# Shaping a minibinder against a tetratricopeptide repeat protein

The target is a tetratricopeptide repeat protein from Cytophagales, possibly a single domain of it.

Target sequence: MQEERLKILLQYLEEEPDEPFNIYGVAMEYLNSNPGKALFYLEQLLNEHPDYVPTYYHAAALYFEMEQFERAKEVYKKGIEIAHQKQNNRAYDELKRAYRMFLDEIE

Starting binder: RLSREELEELLRRALEFMRRLFASYSSSGGGGSDDDDAPDFDEFFAFFFDFFDAIIEELAKAEQ

Modelled complex:
């Protein structure tokens, strides 16, 4: 099941490689099974689509799980900044909440 | 009973619909403070994968 979903998501990514939702979907598919590959695709989003806000939530959480706390902090803060600039109040609130939880966890 | 090709088209249409819904959900500035029931990023994507899996399961049955 997960393998079949991955195949289809990779096909969509091949058809529209510049669509951030397609990159994001592949990253989410790898998130539990191969965190290294998930990070690869999330970092592609950070570099090529820095205005794609959901990236920051998941990339920061993954860096935290990998115990890369300074990188996680940087990514959370950048995501909050981007969400604010885009006036995306829902994403802004969600990222701030996640960032607060992250800070509490590392203290 | 849908053919494999029809199920694959349905899956593509479902993906496009979810992409638009997710974009609309994440870009809404006007109602953000009042909507505590809205799913967060993790919840939305879990729903998306469950929906996607349901269609994939129908595709597997179509091979029989």
């Amino acid at each position: 099941m997960q393998e079949e979903r991955l195949k289809i998501l990779l096909q969509y990514l091949e058809e529209e490689p510049d669509e951030p939702f397609n990159i994001y979907g592949v990253a989410m598919e790898y998130l539990n099974s191969n965190p290294g590959k998930a990070l690869f695709y999330l970092e592609q989003l950070l570099n090529e689509h820095p205005d794609y806000v959901p990236t920051y939530y998941h990339a920061a959480a993954l860096y935290f799980e990998m115990e890369q706390f300074e990188r996680a902090k940087e990514v959370y803060k950048k995501g909050i900044e981007i969400a604010h600039q885009k006036q995306n109040n829902r994403a802004y609130d969600e990222l701030k909440r996640a960032y607060r939880m992250f800070l509490d966890e590392i203290e | 009973r849908l053919s494999r090709e029809e199920l694959e088209e349905l899956l593509r249409r479902a993906l496009e619909f979810m992409r638009r819904l997710f974009a609309s959900y994440s870009s809404s500035g006007g109602g953000g403070s009042d909507d505590d029931d809205a799913p967060d990023f993790d919840e939305f994507f879990a729903f998306f994968f469950d929906f996607f899996d349901a269609i994939i399961e129908e595709l597997a049955k179509a091979e029989q």

Every structure and outcome described here comes from computation, not from measurement.

The 64-residue binder has two helices joined by a loop. On helix 1, L15 and F22 flank target F21, while R12 and R19 pair with target glutamates. On helix 2, F41, F45, F49 and F52 cover a surface running from target P54 past M28 to I8. Each design is compared with the template, the best design so far, initially this one.

## 1. Positions 35 and 40

D to E at position 35 and D to N at position 40 are predicted to be tolerated, without gain. In the loop, N40 removes a like-charge pairing with target E94, but E35 loses the salt bridge to target R90 and approaches target D93. These effects may cancel. The template stays.

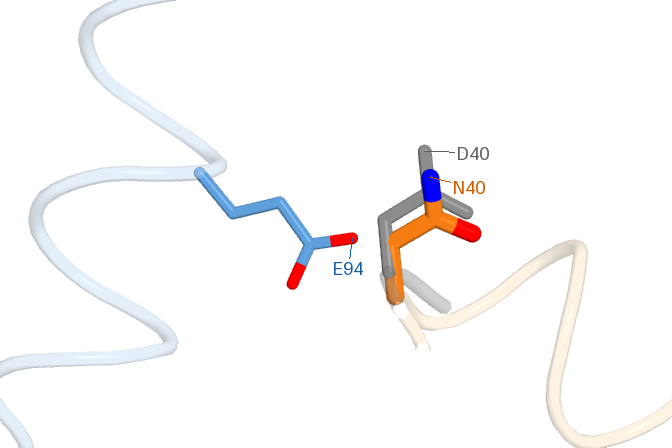
D to N at binder position 40 near target E94, with the old side chain gray, the new one orange and the target blue. Only one of the repeated predictions is pictured each time, with dashes for its possible hydrogen bonds; a bond that most other predictions lack is treated as absent in the text.

## 2. Positions 25 and 53

With Y to V at position 25 and D to E at position 53, the design ranks worse. In the template, Y25 rests against target R90 and D53 pairs with target R5. The variant cannot be placed reliably, so its contacts offer no explanation.

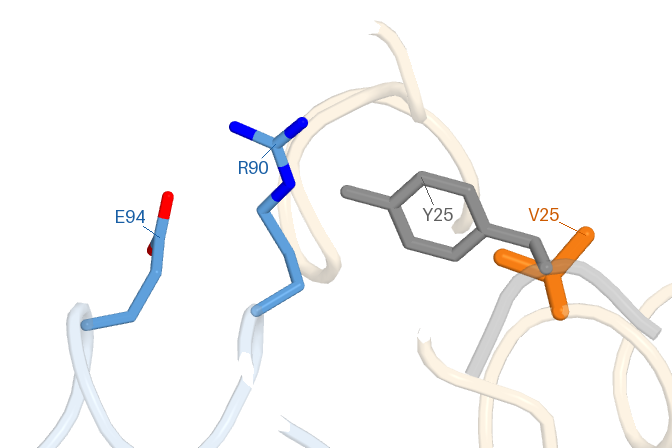
Y to V at binder position 25, with target R90 and E94.

## 3. Positions 22 and 48

F to W at position 22 and F to N at position 48 give a much poorer predicted binder. Both phenylalanines contact target F21, and F22 also meets target Y24, Y52 and P54. Added bulk or added polarity could disrupt this cluster, but the variant's pose is uncertain.

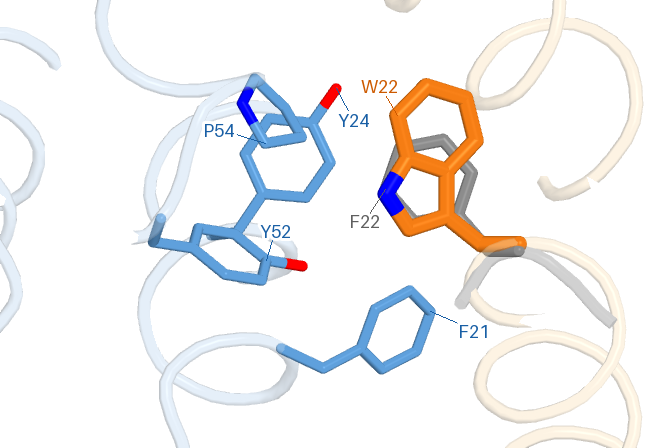
F to W at binder position 22, overlaid on the earlier pose, with target F21, Y24, Y52 and P54.

## 4. Positions 27 and 40

S to N at position 27 and D to S at position 40 give a better predicted binder, which becomes the template. N27 only grazes target K86 and N88, while S40 removes the charge beside target E94. Binder Y25 gains a hydrogen bond to target R90, and D42 switches from target Y57 to H58. Charge relief may help, although it brought no net gain in design 1.

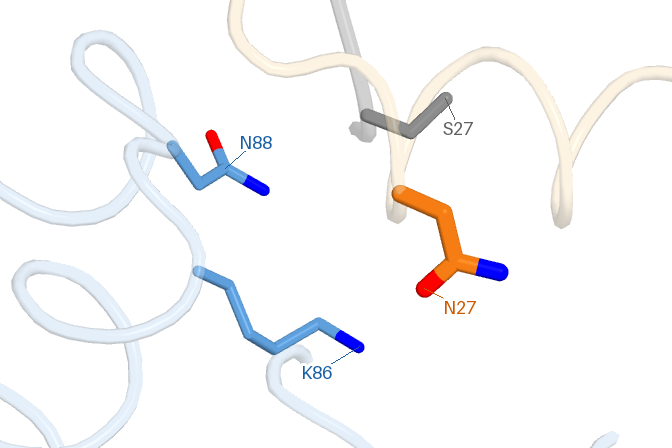
S to N at binder position 27, with target K86 and N88.

## 5. Positions 45 and 48

F to Y at both positions 45 and 48 leaves the ranking about level, and the template stands. Both helix 2 rings keep their partners, including target F21, and Y45 adds a hydrogen bond to the backbone of target G25. The hydroxyls apparently fit without net benefit.

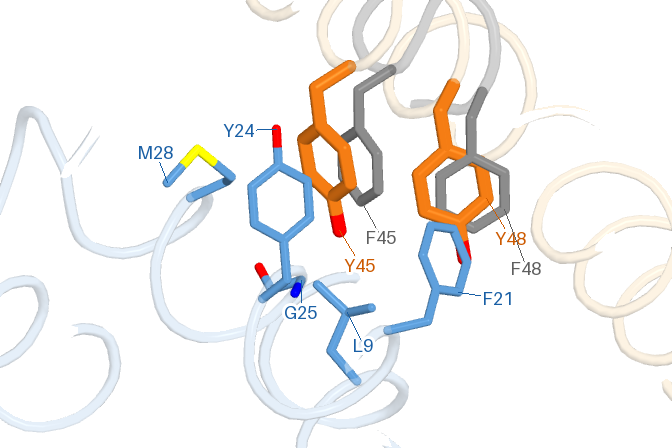
F to Y at binder positions 45 and 48, with target L9, F21, Y24, G25 and M28.

## 6. Positions 15, 19 and 26

Together, L to F at position 15, R to K at position 19 and S to A at position 26 rank far better and are carried forward. F15 keeps target Y12 and F21 and extends to L9 and N22. K19 retains the salt bridge to target E16, and A26 preserves the contacts with target P54 and N88. Broader packing may contribute, as may alanine's preference for helices, but no replacement is isolated.

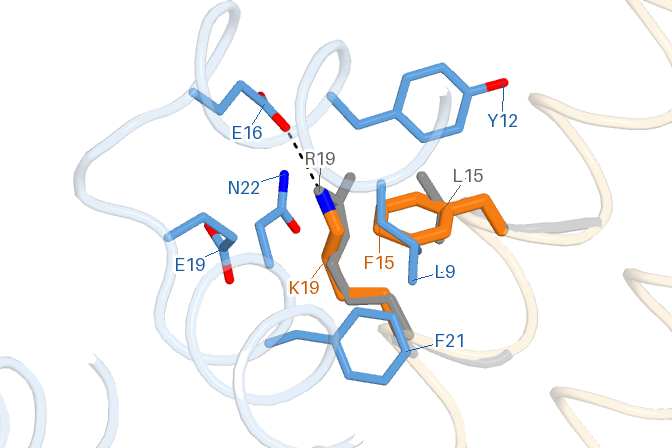
L to F at binder position 15 and R to K at 19, with target L9, Y12, E16, E19, F21 and N22.

## 7. Positions 18 and 25

M to Y at position 18 and Y to L at position 25 are predicted to be advantageous, and the template adopts both. Residue 18 only brushes target F21 in either form. Y25 had become marginal at the interface, whereas L25 hydrogen-bonds through its backbone to target N88. Leucine may help this end of helix 1 settle.

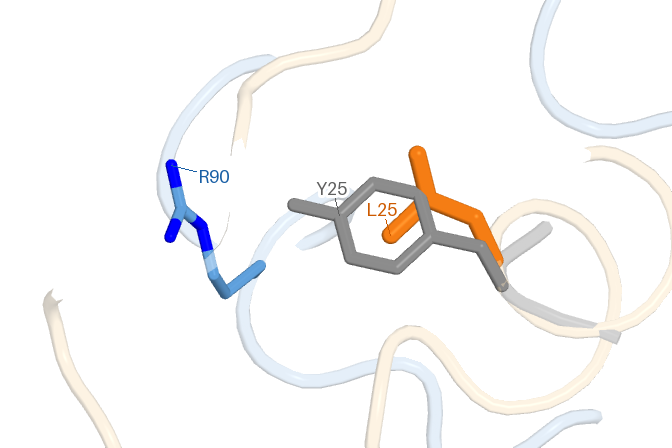
Y to L at binder position 25, with target R90.

## 8. Positions 29, 39 and 53

G to Y at position 29, P to W at position 39 and D to E at position 53 make a poorer predicted binder. In the loop, Y29 now leans on target R90, which W39, like the proline, scarcely reaches. E53 keeps the salt bridge to target R5 but shifts its packing to target M1. These contacts do not explain the decline.

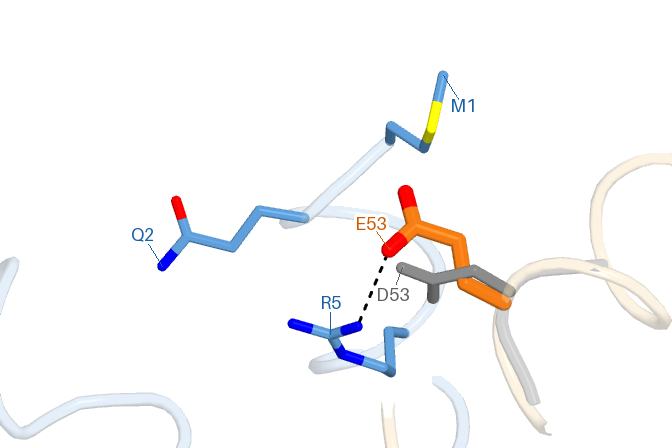
D to E at binder position 53, with target M1, Q2 and R5.

## 9. Positions 19 and 25

The design with K to Y at position 19 and L to T at position 25 ranks far worse and has no dependable pose. Tyrosine cannot reproduce the salt bridge from K19 to target E16. Threonine, like valine in design 2, is β-branched and may suit the helix poorly.

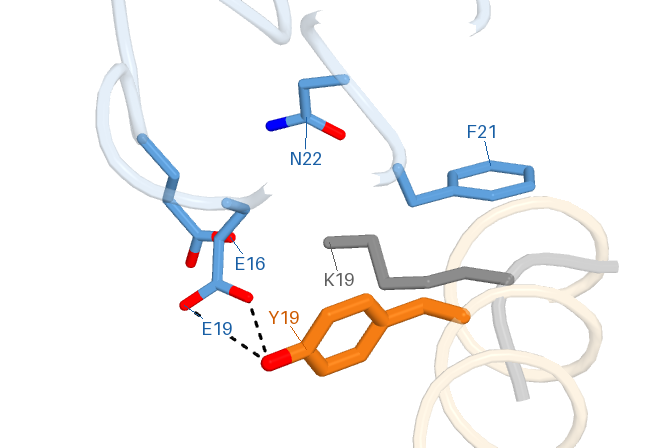
K to Y at binder position 19, with target E16, E19, F21 and N22.

## 10. Positions 22 and 49

F to Y at position 22 and F to M at position 49 are predicted to be very damaging. Y22 loses target Y52. F49 spans target R5, L9 and M28, but M49 meets only R5 and E29. Either loss could weaken the hydrophobic interface.

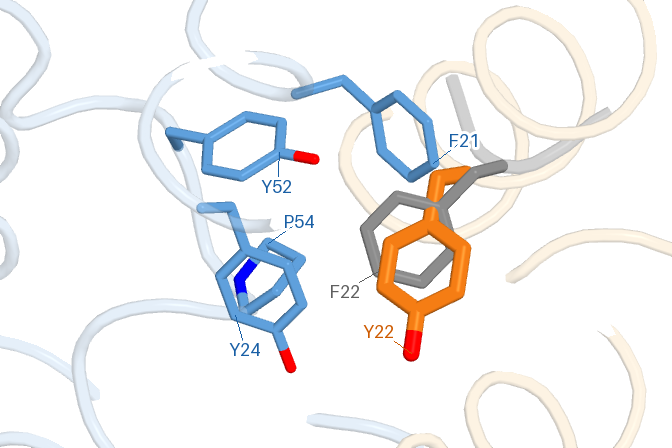
F to Y at binder position 22, with target F21, Y24, Y52 and P54.

## 11. Positions 26, 41 and 49

A to V at position 26, F to M at position 41 and F to E at position 49 rank far worse. V26 keeps alanine's contacts, but M41 gives up target V53 and A91, retaining P54. E49 leaves target L9 and M28 and brings negative charge near target E29. Lost packing and repulsion probably combine.

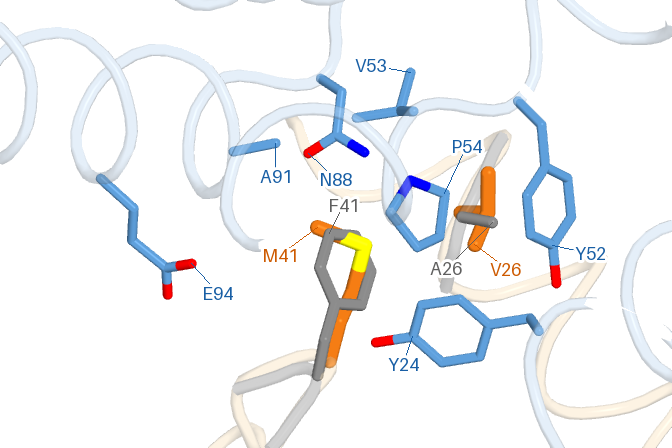
A to V at binder position 26 and F to M at 41, with target Y24, Y52, V53, P54, N88, A91 and E94.

## 12. Positions 26, 49 and 56

A to F at position 26, F to Y at position 49 and I to Y at position 56 produce a much poorer predicted binder. F26 trades target P54 for R90. Y49 hydrogen-bonds to the backbone of target E29 but loses L9, and Y56 bonds to target E4 but loses R5. The new bonds seem not to repay the disturbed packing.

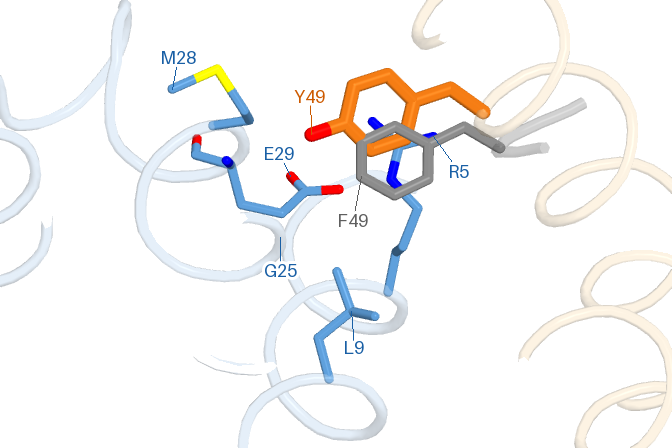
F to Y at binder position 49, with target R5, L9, G25, M28 and E29.

## 13. Positions 15 and 19

F to N at position 15 and K to V at position 19 are predicted to be tolerated, leaving the template unchanged. N15 loses target L9 but keeps Y12 and F21 and hydrogen-bonds to N22. V19 forfeits the salt bridge yet lies against target E19 and F21. Neither the ring nor the charge therefore appears indispensable, which cautions against crediting F15 alone for design 6.

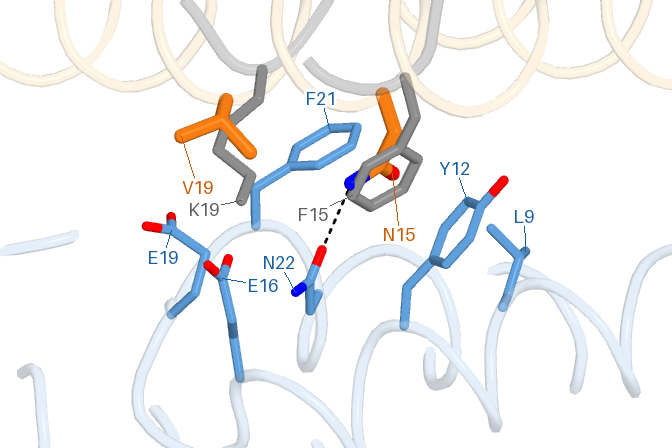
F to N at binder position 15 and K to V at 19, with target L9, Y12, E16, E19, F21 and N22.

## 14. Positions 29 and 49

With G to V at position 29 and F to A at position 49, the design ranks far worse. Residue 29 stays peripheral, whereas A49 keeps only target R5. Uncovering target L9 and M28 is the likelier cause.

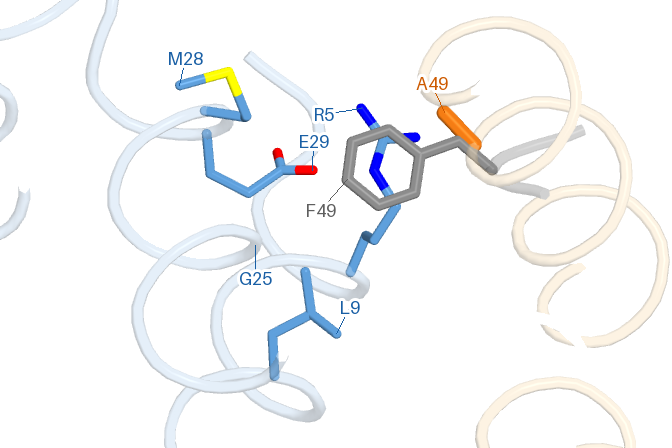
F to A at binder position 49, with target R5, L9, G25, M28 and E29.

## 15. Positions 15, 27 and 49

F to V at position 15, N to Q at position 27 and F to V at position 49 are predicted to be strongly damaging. Q27 preserves the hydrogen bond to target K86, but V15 retains only target Y12 and V49 only target R5. Binder F48 and F52 move onto target L9, apparently without compensating.

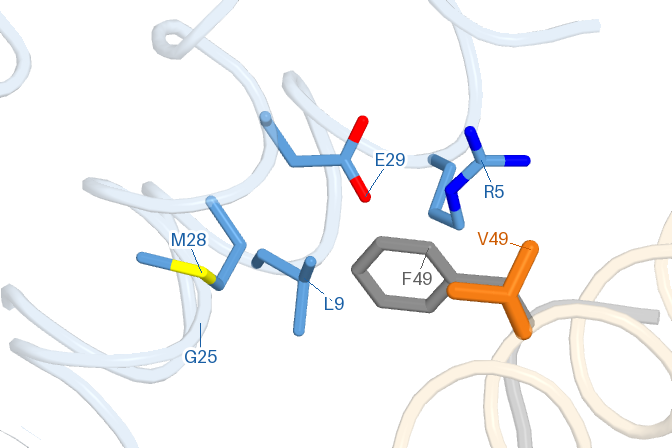
F to V at binder position 49, with target R5, L9, G25, M28 and E29.

## 16. Positions 42 and 45

D to Y at position 42 and F to M at position 45 yield a poorer predicted binder. Y42 exchanges a hydrogen bond to target H58 for simple contact. M45 loses target G25, where the absence of a side chain may favor a flat ring. Either change could be responsible.

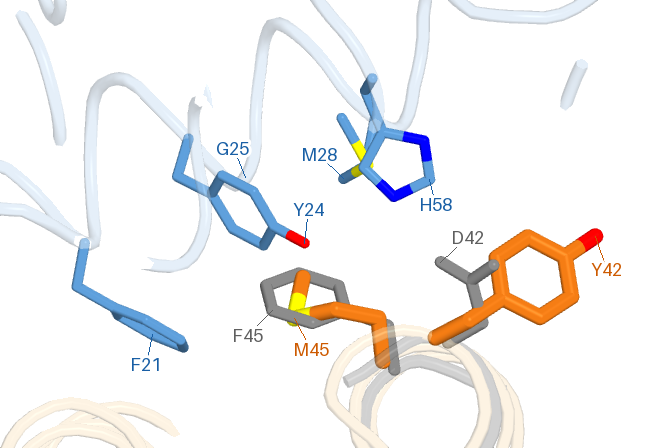
D to Y at binder position 42 and F to M at 45, with target F21, Y24, G25, M28 and H58.

## 17. Positions 12 and 36

R to K at position 12 and D to Y at position 36 rank about the same, so neither is adopted. K12 still lies along target Y12 and pairs with target E15, suggesting that either basic residue serves. Loop residue 36 goes from grazing target R90 to having no lasting contact.

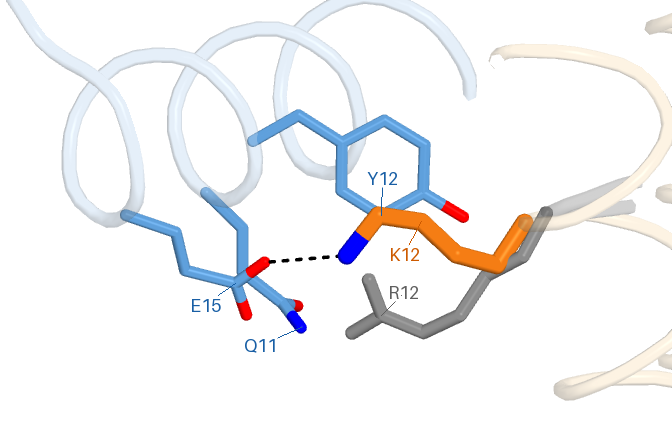
R to K at binder position 12, with target Q11, Y12 and E15.

## 18. Positions 19 and 48

K to R at position 19 and F to L at position 48 are predicted to be neutral, and the template is retained. R19 keeps the bonds to target E16 and N22. L48 largely withdraws from target F21, but binder F44 moves in, perhaps making up the loss.

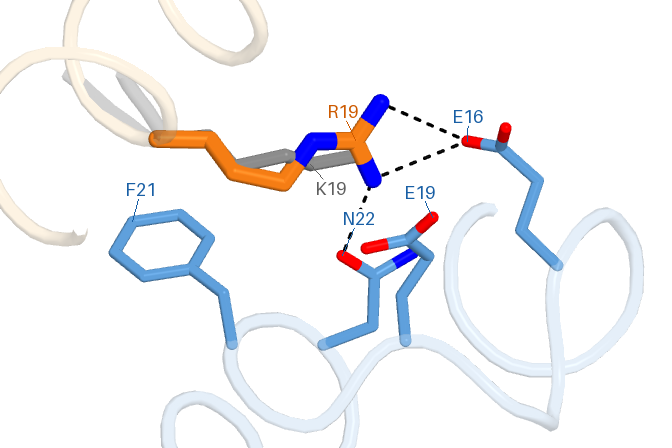
K to R at binder position 19, with target E16, E19, F21 and N22.

## What the predictions favor

Design 7 is best overall, ranking far above the start with a confidently modelled interface. It carries F15, Y18, K19, L25, A26, N27 and S40.

Final binder: RLSREELEELLRRAFEFYKRLFASLANSGGGGSDDDDAPSFDEFFAFFFDFFDAIIEELAKAEQ

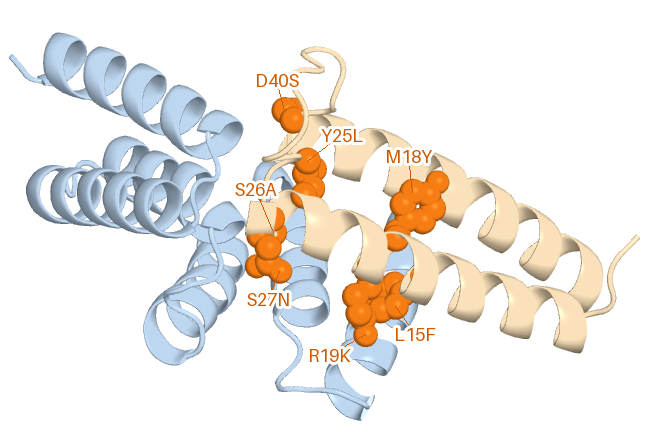
The final complex, with the target pale blue, the binder pale orange and side chains that differ from the start as orange spheres.

The predictions favor an aromatic core: binder F22 among target F21, Y24, Y52 and P54, F41 against target V53, P54 and A91, and F or Y at 45 over target G25. The clearest preference is for F49 across target R5, L9 and M28. Every replacement tried there loses L9 and ranks far worse, though always alongside other changes.

Around this core, binder position 12 suits K or R facing target E15, and D42 and D53 complement target H58 and R5. Positions 15, 19 and 48 allow some variety, while L25, a small residue at 26 and an uncharged one at 40 accompany predicted gains. The predictions argue against enlarging F22, β-branching at 25, placing acid at 49 beside target E29, and trading hydrophobic coverage for extra hydrogen bonds.